# Substitutions in a minibinder against a PKD domain-containing protein

The target is a PKD domain-containing protein from Microbacteriaceae.

Target sequence: MQPDDCRPEDPLTCAGDPTAPADEPVAPVVVTLRDIASFRPSAPENGMEPGGWAIEGLPANFVAGASVQVMSGTLLGQSADVRFTPVGFRWTHSDGGVVESVGPGATWATLGQREFSPTATSHVYASAGEYTVDLSVVVRAEYRFAGSPWRSIAGTLSLAGAPQRVLVGEFDTVLTQGDCLANPSGPGC

Starting binder sequence: GAELKIIESEDGEYQLILLVWDEEKKRLRIPILYFSKDKEKVERVKNSISDETVKELEELYLAQ

The predicted pose of the binder on its target:
Amino acid sequence: MQPDDCRPEDPLTCAGDPTAPADEPVAPVVVTLRDIASFRPSAPENGMEPGGWAIEGLPANFVAGASVQVMSGTLLGQSADVRFTPVGFRWTHSDGGVVESVGPGATWATLGQREFSPTATSHVYASAGEYTVDLSVVVRAEYRFAGSPWRSIAGTLSLAGAPQRVLVGEFDTVLTQGDCLANPSGPGC
Amino acid sequence: GAELKIIESEDGEYQLILLVWDEEKKRLRIPILYFSKDKEKVERVKNSISDETVKELEELYLAQ
């Protein structure tokens, strides 16, 4: 009575083991960000309130339009889905300010806050002038072939929003002889 | 052109402002024309200002 194992002294018991052939599938292919280059996610929206302008010394609120995107296409010769998930947000202002957040921000109304109050994604311009703000959104990617669960792809991608121009003004509240609207005939009007 | 807007200050006042873009000097001017804690009063004032008056105010502030 011999065990069910292959024994070196008996070559016939070692022949034809179907579980050890060199033709077994090799470990899975690693999908890279390069492999999904044809899956082109939409650019994020680079929004702000107020729209296109701000008041010197008061916060303006920056709100990204970015969401999870799922795209279908061909990956390594097979039908596949790719899912892009935003994981980081960075606003770079031309005055040198940089704001980073894990979320896209939200309008003052959605946050239940007064206009021109600070938010996680707000910025204060110290001087009147013309500025730009650039938005960069970091996404991670996942893929799946039909019938399979989502699998992670190593690394991240940065998606750029269109630059947003910001016209920053200052309040001009003082007239030397009072309000010309109320007294159009007054001195200095 | 110039544009009227109503904003709420942190003190709970409503301010009627004029947005004036000065193309020659590349600056935005924001005069405050009227304010009140009564929003409806500020809205009535805004609605009483004609397009001709907005243009006259714009010309006034650009001349500075």

All structures and effects on binding described here are computed predictions, not measurements.

## Leu57 to methionine

What does methionine in place of Leu57 do in the binder's second helix?

The calculation is indifferent, so the starting design remains the template, the best so far. Methionine rests against target Leu181, which leucine only grazes, and binder Tyr61 gains a hydrogen bond to target Asp172. Contacts lost by binder Lys5 and Arg27 may offset these gains.

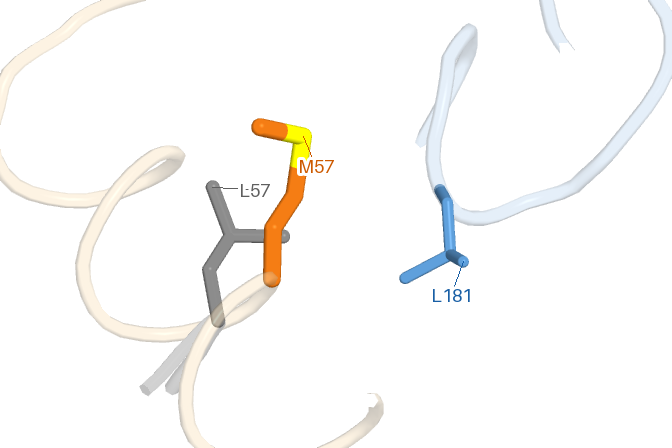
Methionine (new, orange) in place of Leu57 (old, gray), with target Leu181 (blue). Each close-up shows one of several predicted models, with close polar atoms joined by dashes; only those that persist from model to model count as bonds in the text.

## Arg27 to lysine, Leu28 to glutamine, Ile32 to methionine

How do lysine, glutamine and methionine fare in place of Arg27, Leu28 and Ile32?

They are disfavored, and the binder cannot be placed reliably. In the template, Arg27 pairs with target Glu170, Leu28 meets target Trp53 and Leu167, and Ile32 meets target Phe171. Polar glutamine on a hydrophobic patch is a plausible cause, though it is not tested alone.

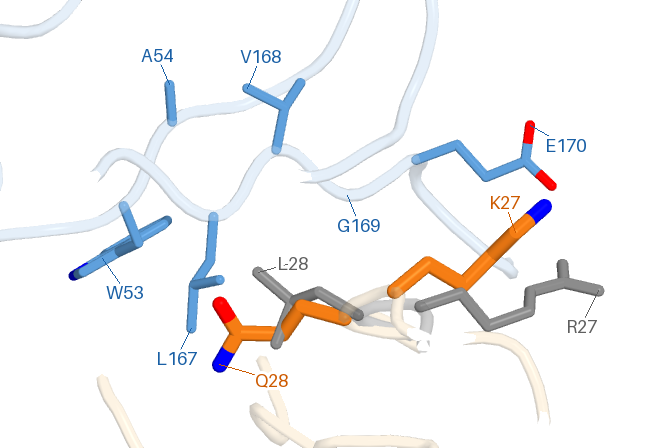
Glutamine and lysine in place of Leu28 and Arg27, overlaid on the template's pose, with target Trp53, Leu167 and Glu170.

## Ile30 to threonine

What about threonine in place of Ile30, in the loop after the binder's third strand?

It is predicted to destabilize the complex greatly, leaving no dependable pose. Isoleucine nestles among target Trp53, Ile55 and Phe171, while its backbone hydrogen-bonds to target Glu170 and Asp172. Threonine is similarly branched but probably too small and polar.

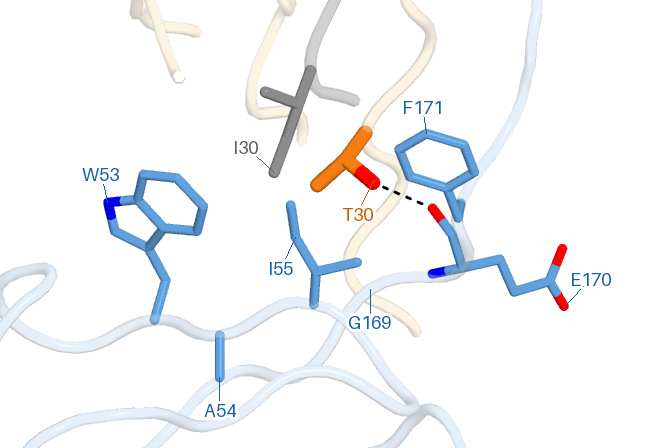
Threonine in place of Ile30, with target Trp53, Ile55 and Phe171.

## Arg27 to valine, Ile30 to leucine, Tyr61 to glutamine

What follows from valine, leucine and glutamine in place of Arg27, Ile30 and Tyr61?

The calculation disfavors the set, and its docking is uncertain. Valine cannot keep the salt bridge to target Glu170, and leucine reshapes a closely packed side chain; either could matter. Binder Tyr61 makes only marginal contact beforehand.

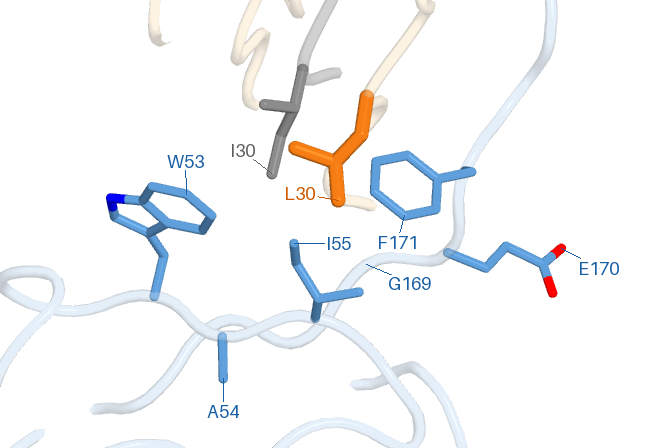
Leucine in place of Ile30, with target Trp53, Ile55 and Phe171.

## Leu28 to tyrosine

How does tyrosine in place of Leu28, on the binder's third strand, compare?

It is strongly disfavored, with no trustworthy pose. Leucine fits against target Trp53, Leu167 and Gly169, where a long, hydroxyl-bearing ring may lack room.

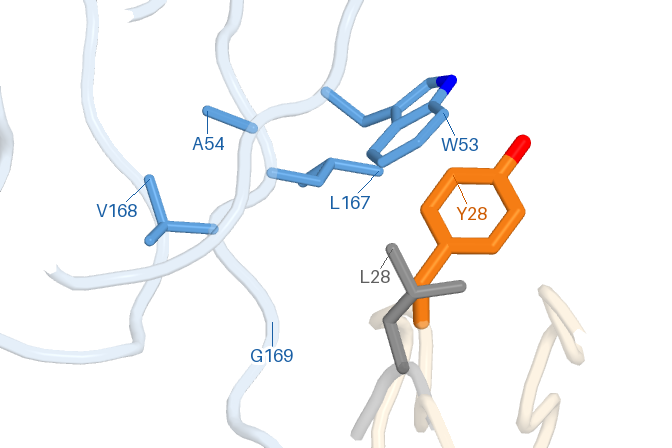
Tyrosine in place of Leu28, with target Trp53, Leu167 and Gly169.

## Ile30 to asparagine

What is the effect of asparagine in place of Ile30?

A large destabilization is predicted, and the binder's position becomes unclear. An amide is costly to bury and probably cannot replace isoleucine's hydrophobic contact with target Ile55 and Phe171.

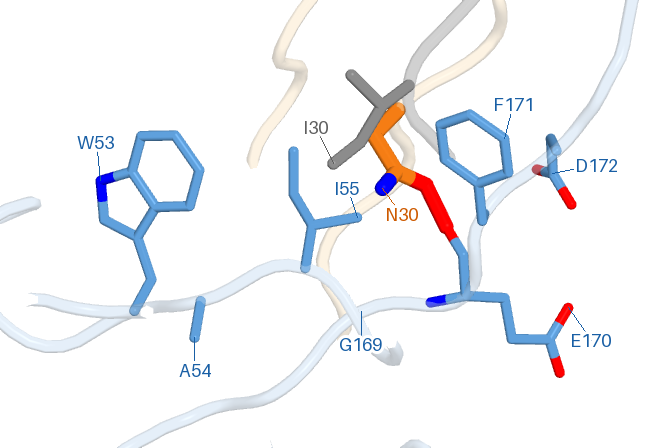
Asparagine in place of Ile30, with target Ile55, Phe171 and Asp172.

## Leu19 to phenylalanine

What does phenylalanine in place of Leu19 do on the binder's second strand?

The calculation strongly disfavors it and finds no convincing arrangement. Leucine lies against target Trp53, and the larger ring may crowd that residue or its own binder neighbors.

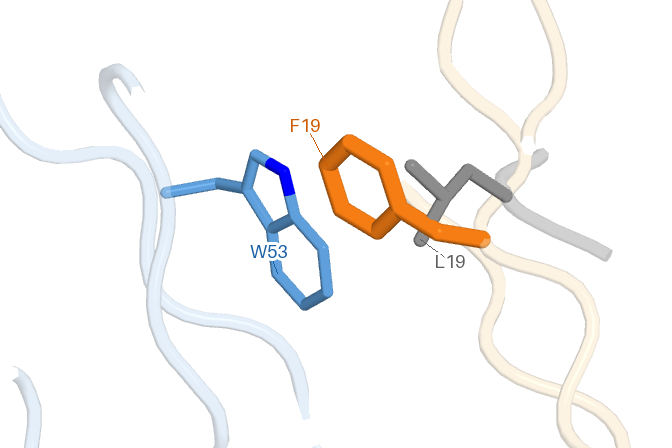
Phenylalanine in place of Leu19, with target Trp53.

## Lys5 to leucine, Leu28 to valine, Thr53 to isoleucine

What about leucine, valine and isoleucine in place of Lys5, Leu28 and Thr53?

Together they are predicted to destabilize the complex severely, leaving the pose unresolved. Binder Lys5 and Leu28 both touch target Trp53, whereas binder Thr53 only brushes target Leu181. Shorter side chains may leave the tryptophan poorly covered, but this round isolates no cause.

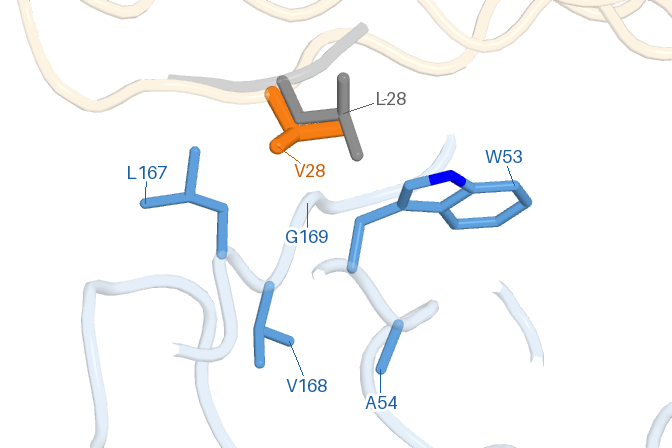
Valine in place of Leu28, with target Trp53 and Leu167.

## Ser9 to methionine

How does methionine in place of Ser9, on the binder's first strand, fare?

It is predicted to stabilize the complex and enters the template. Serine scarcely reaches target Arg114, while methionine extends to target Leu58 and Phe171. The added hydrophobic packing likely explains the gain.

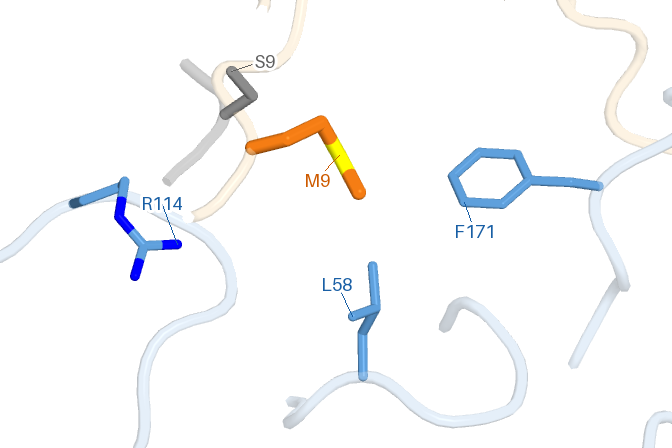
Methionine in place of Ser9, with target Leu58, Arg114 and Phe171.

## Ile30 to methionine

What happens with methionine in place of Ile30?

It is heavily disfavored. Methionine picks up target Trp53 but loses target Phe171 and the backbone hydrogen bond to target Glu170. Binder Pro31 also parts from target Asp172. Shape, as well as hydrophobicity, seems to matter here.

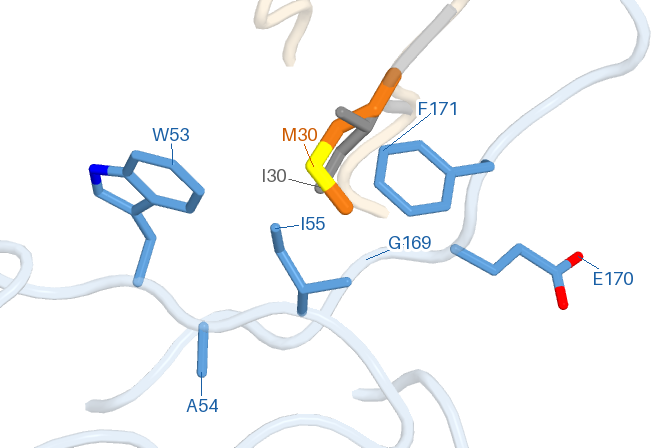
Methionine in place of Ile30, with target Trp53, Glu170 and Phe171.

## Lys5 to glycine, Lys26 to arginine, Leu28 to glutamate

How do glycine, arginine and glutamate in place of Lys5, Lys26 and Leu28 compare?

The calculation strongly disfavors them and yields no reliable pose. Glycine removes a side chain that touches target Trp53 and pairs with target Glu115, while glutamate brings charge to leucine's hydrophobic site. Both seem likelier causes than the change at binder Lys26, which only skims target Glu130.

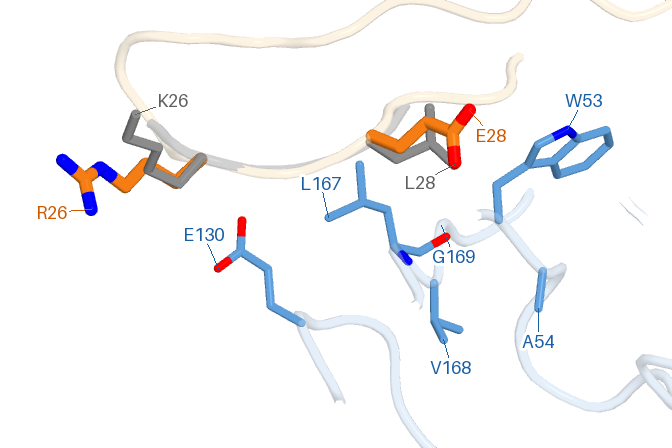
Glutamate and arginine in place of Leu28 and Lys26, overlaid on the template's pose, with target Trp53, Glu130 and Leu167.

## Gln15 to histidine

What does histidine in place of Gln15 do on the binder's second strand?

It is predicted to stabilize the complex greatly and is carried forward. Glutamine hardly touches target Phe171, histidine makes no consistent target contact, and binder Pro31 loses its packing on target Asp172. The contacts do not explain this gain.

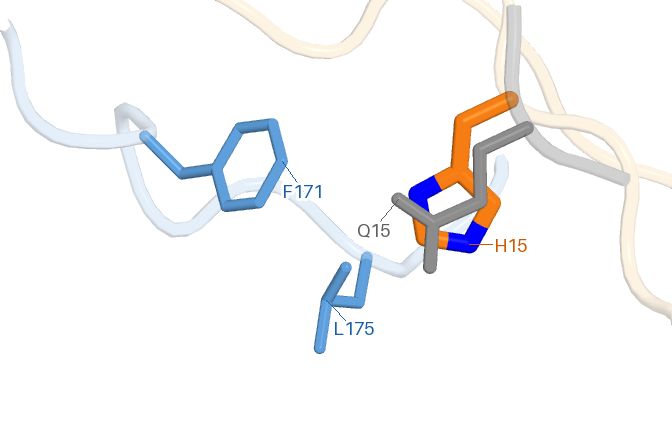
Histidine in place of Gln15, with target Phe171 and Leu175.

## Ile32 to valine, Tyr34 and Val45 to phenylalanine

What comes of valine in place of Ile32, with phenylalanine in place of both Tyr34 and Val45?

Predicted stability is about unchanged, so the template stays. Valine keeps target Phe171 and adds a backbone hydrogen bond to target Asp172. Both phenylalanines reach target Pro184, where their predecessors have no lasting contact, and binder Leu60 and Tyr61 engage target Leu175. More contacts need not mean a better prediction.

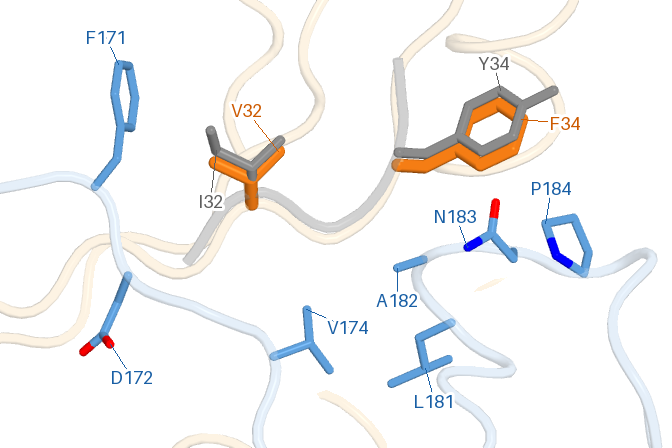
Valine and phenylalanine in place of Ile32 and Tyr34, with target Phe171, Asp172, Ala182 and Pro184.

## Trp21 to phenylalanine, Tyr34 to asparagine, Leu60 to tyrosine

What about phenylalanine, asparagine and tyrosine in place of Trp21, Tyr34 and Leu60?

The calculation favors them, and all three join the template. Phenylalanine keeps target Trp53 but gives up target Leu167, while binder Leu28 gains target Val168. Asparagine grazes target Gln177, and binder position 60 still has no steady contact. The smaller ring may let Leu28 settle closer, but no substitution can be credited alone.

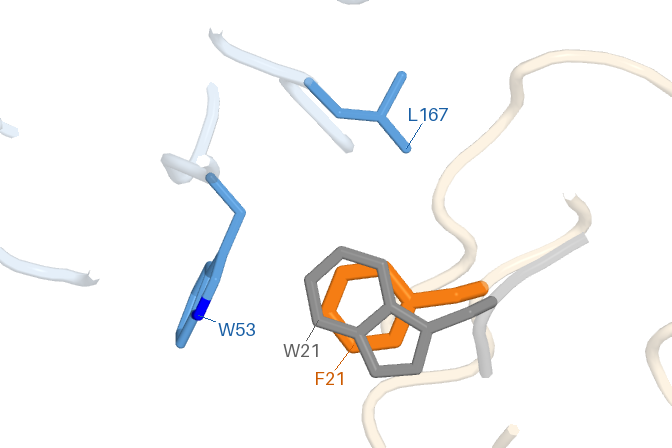
Phenylalanine in place of Trp21, with target Trp53 and Leu167.

## Ile30 to tyrosine

How does tyrosine in place of Ile30 fare?

It is strongly disfavored, and no credible pose emerges. The ring is probably too bulky for isoleucine's space between target Ile55 and Phe171.

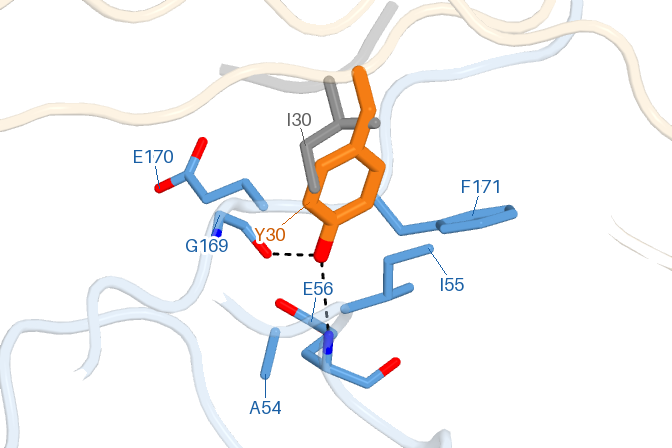
Tyrosine in place of Ile30, with target Ile55 and Phe171.

## Ile30 and Leu33 to arginine, Ile32 to phenylalanine

What happens with arginine in place of both Ile30 and Leu33, and phenylalanine in place of Ile32?

The complex is predicted to be far less stable, with its geometry in doubt. Both isoleucines contact target Phe171, while Leu33 just brushes target Pro187. Earlier rounds suggest that losing Ile30 could suffice, though the other substitutions may contribute.

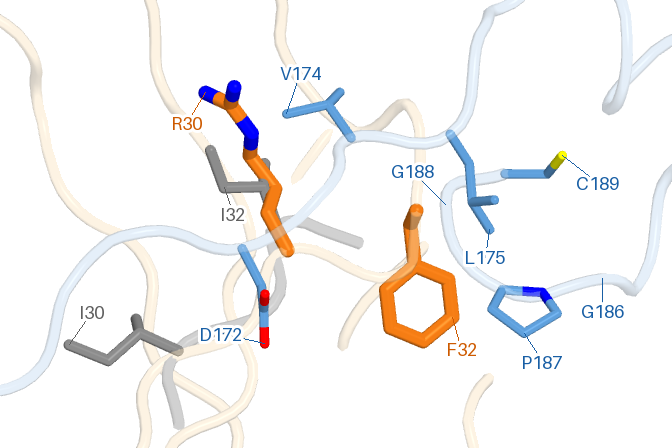
Arginine and phenylalanine in place of Ile30 and Ile32, overlaid on the template's pose, with target Asp172, Val174 and Pro187.

## Ile32 to arginine

What does arginine in place of Ile32 do in the binder's loop?

It is neither favored nor disfavored, and the template is kept. Arginine lies against target Phe171 as isoleucine does, presumably through the hydrocarbon part of its side chain.

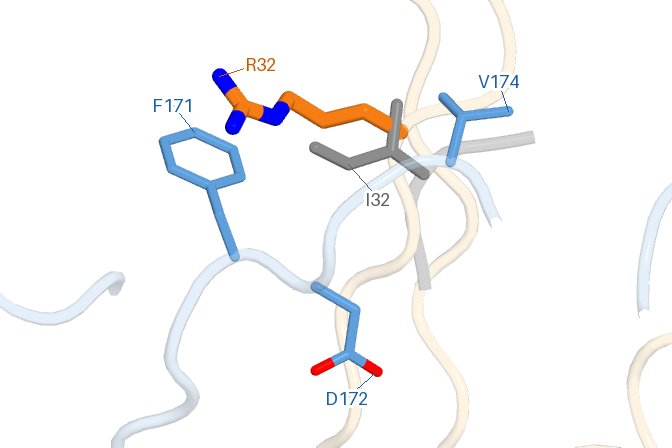
Arginine in place of Ile32, with target Phe171, Asp172 and Val174.

## What the predictions favor

The best design, strongly favored over the start, carries Met9, His15, Phe21, Asn34 and Tyr60.

Final binder sequence: GAELKIIEMEDGEYHLILLVFDEEKKRLRIPILNFSKDKEKVERVKNSISDETVKELEEYYLAQ

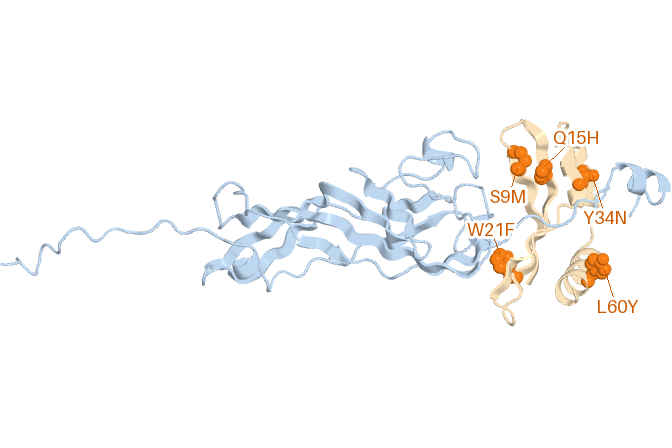
The final complex, with the target pale blue, the binder pale orange and side chains that differ from the start as orange spheres.

The predictions favor closely fitted hydrophobic side chains over target Trp53, Ile55, Leu167 and Phe171. On the binder, keep isoleucine at 30, with its backbone hydrogen bond to target Asp172, and leucine at 19 and 28. Avoid aromatic rings at these three positions, and polar residues or methionine at 30. Smaller, polar or charged residues at 28 also look unfavorable, though they appear only in combinations.

Around this core, the calculation favors binder Met9 against target Phe171 and, for unclear reasons, histidine at 15. Binder Phe21, Asn34 and Tyr60 are supported only as a group. Binder Lys5 and Arg29 form modelled salt bridges to target Glu115 and Asp172, although neither is tested alone. Binder position 32 is more tolerant, accepting isoleucine or arginine against target Phe171.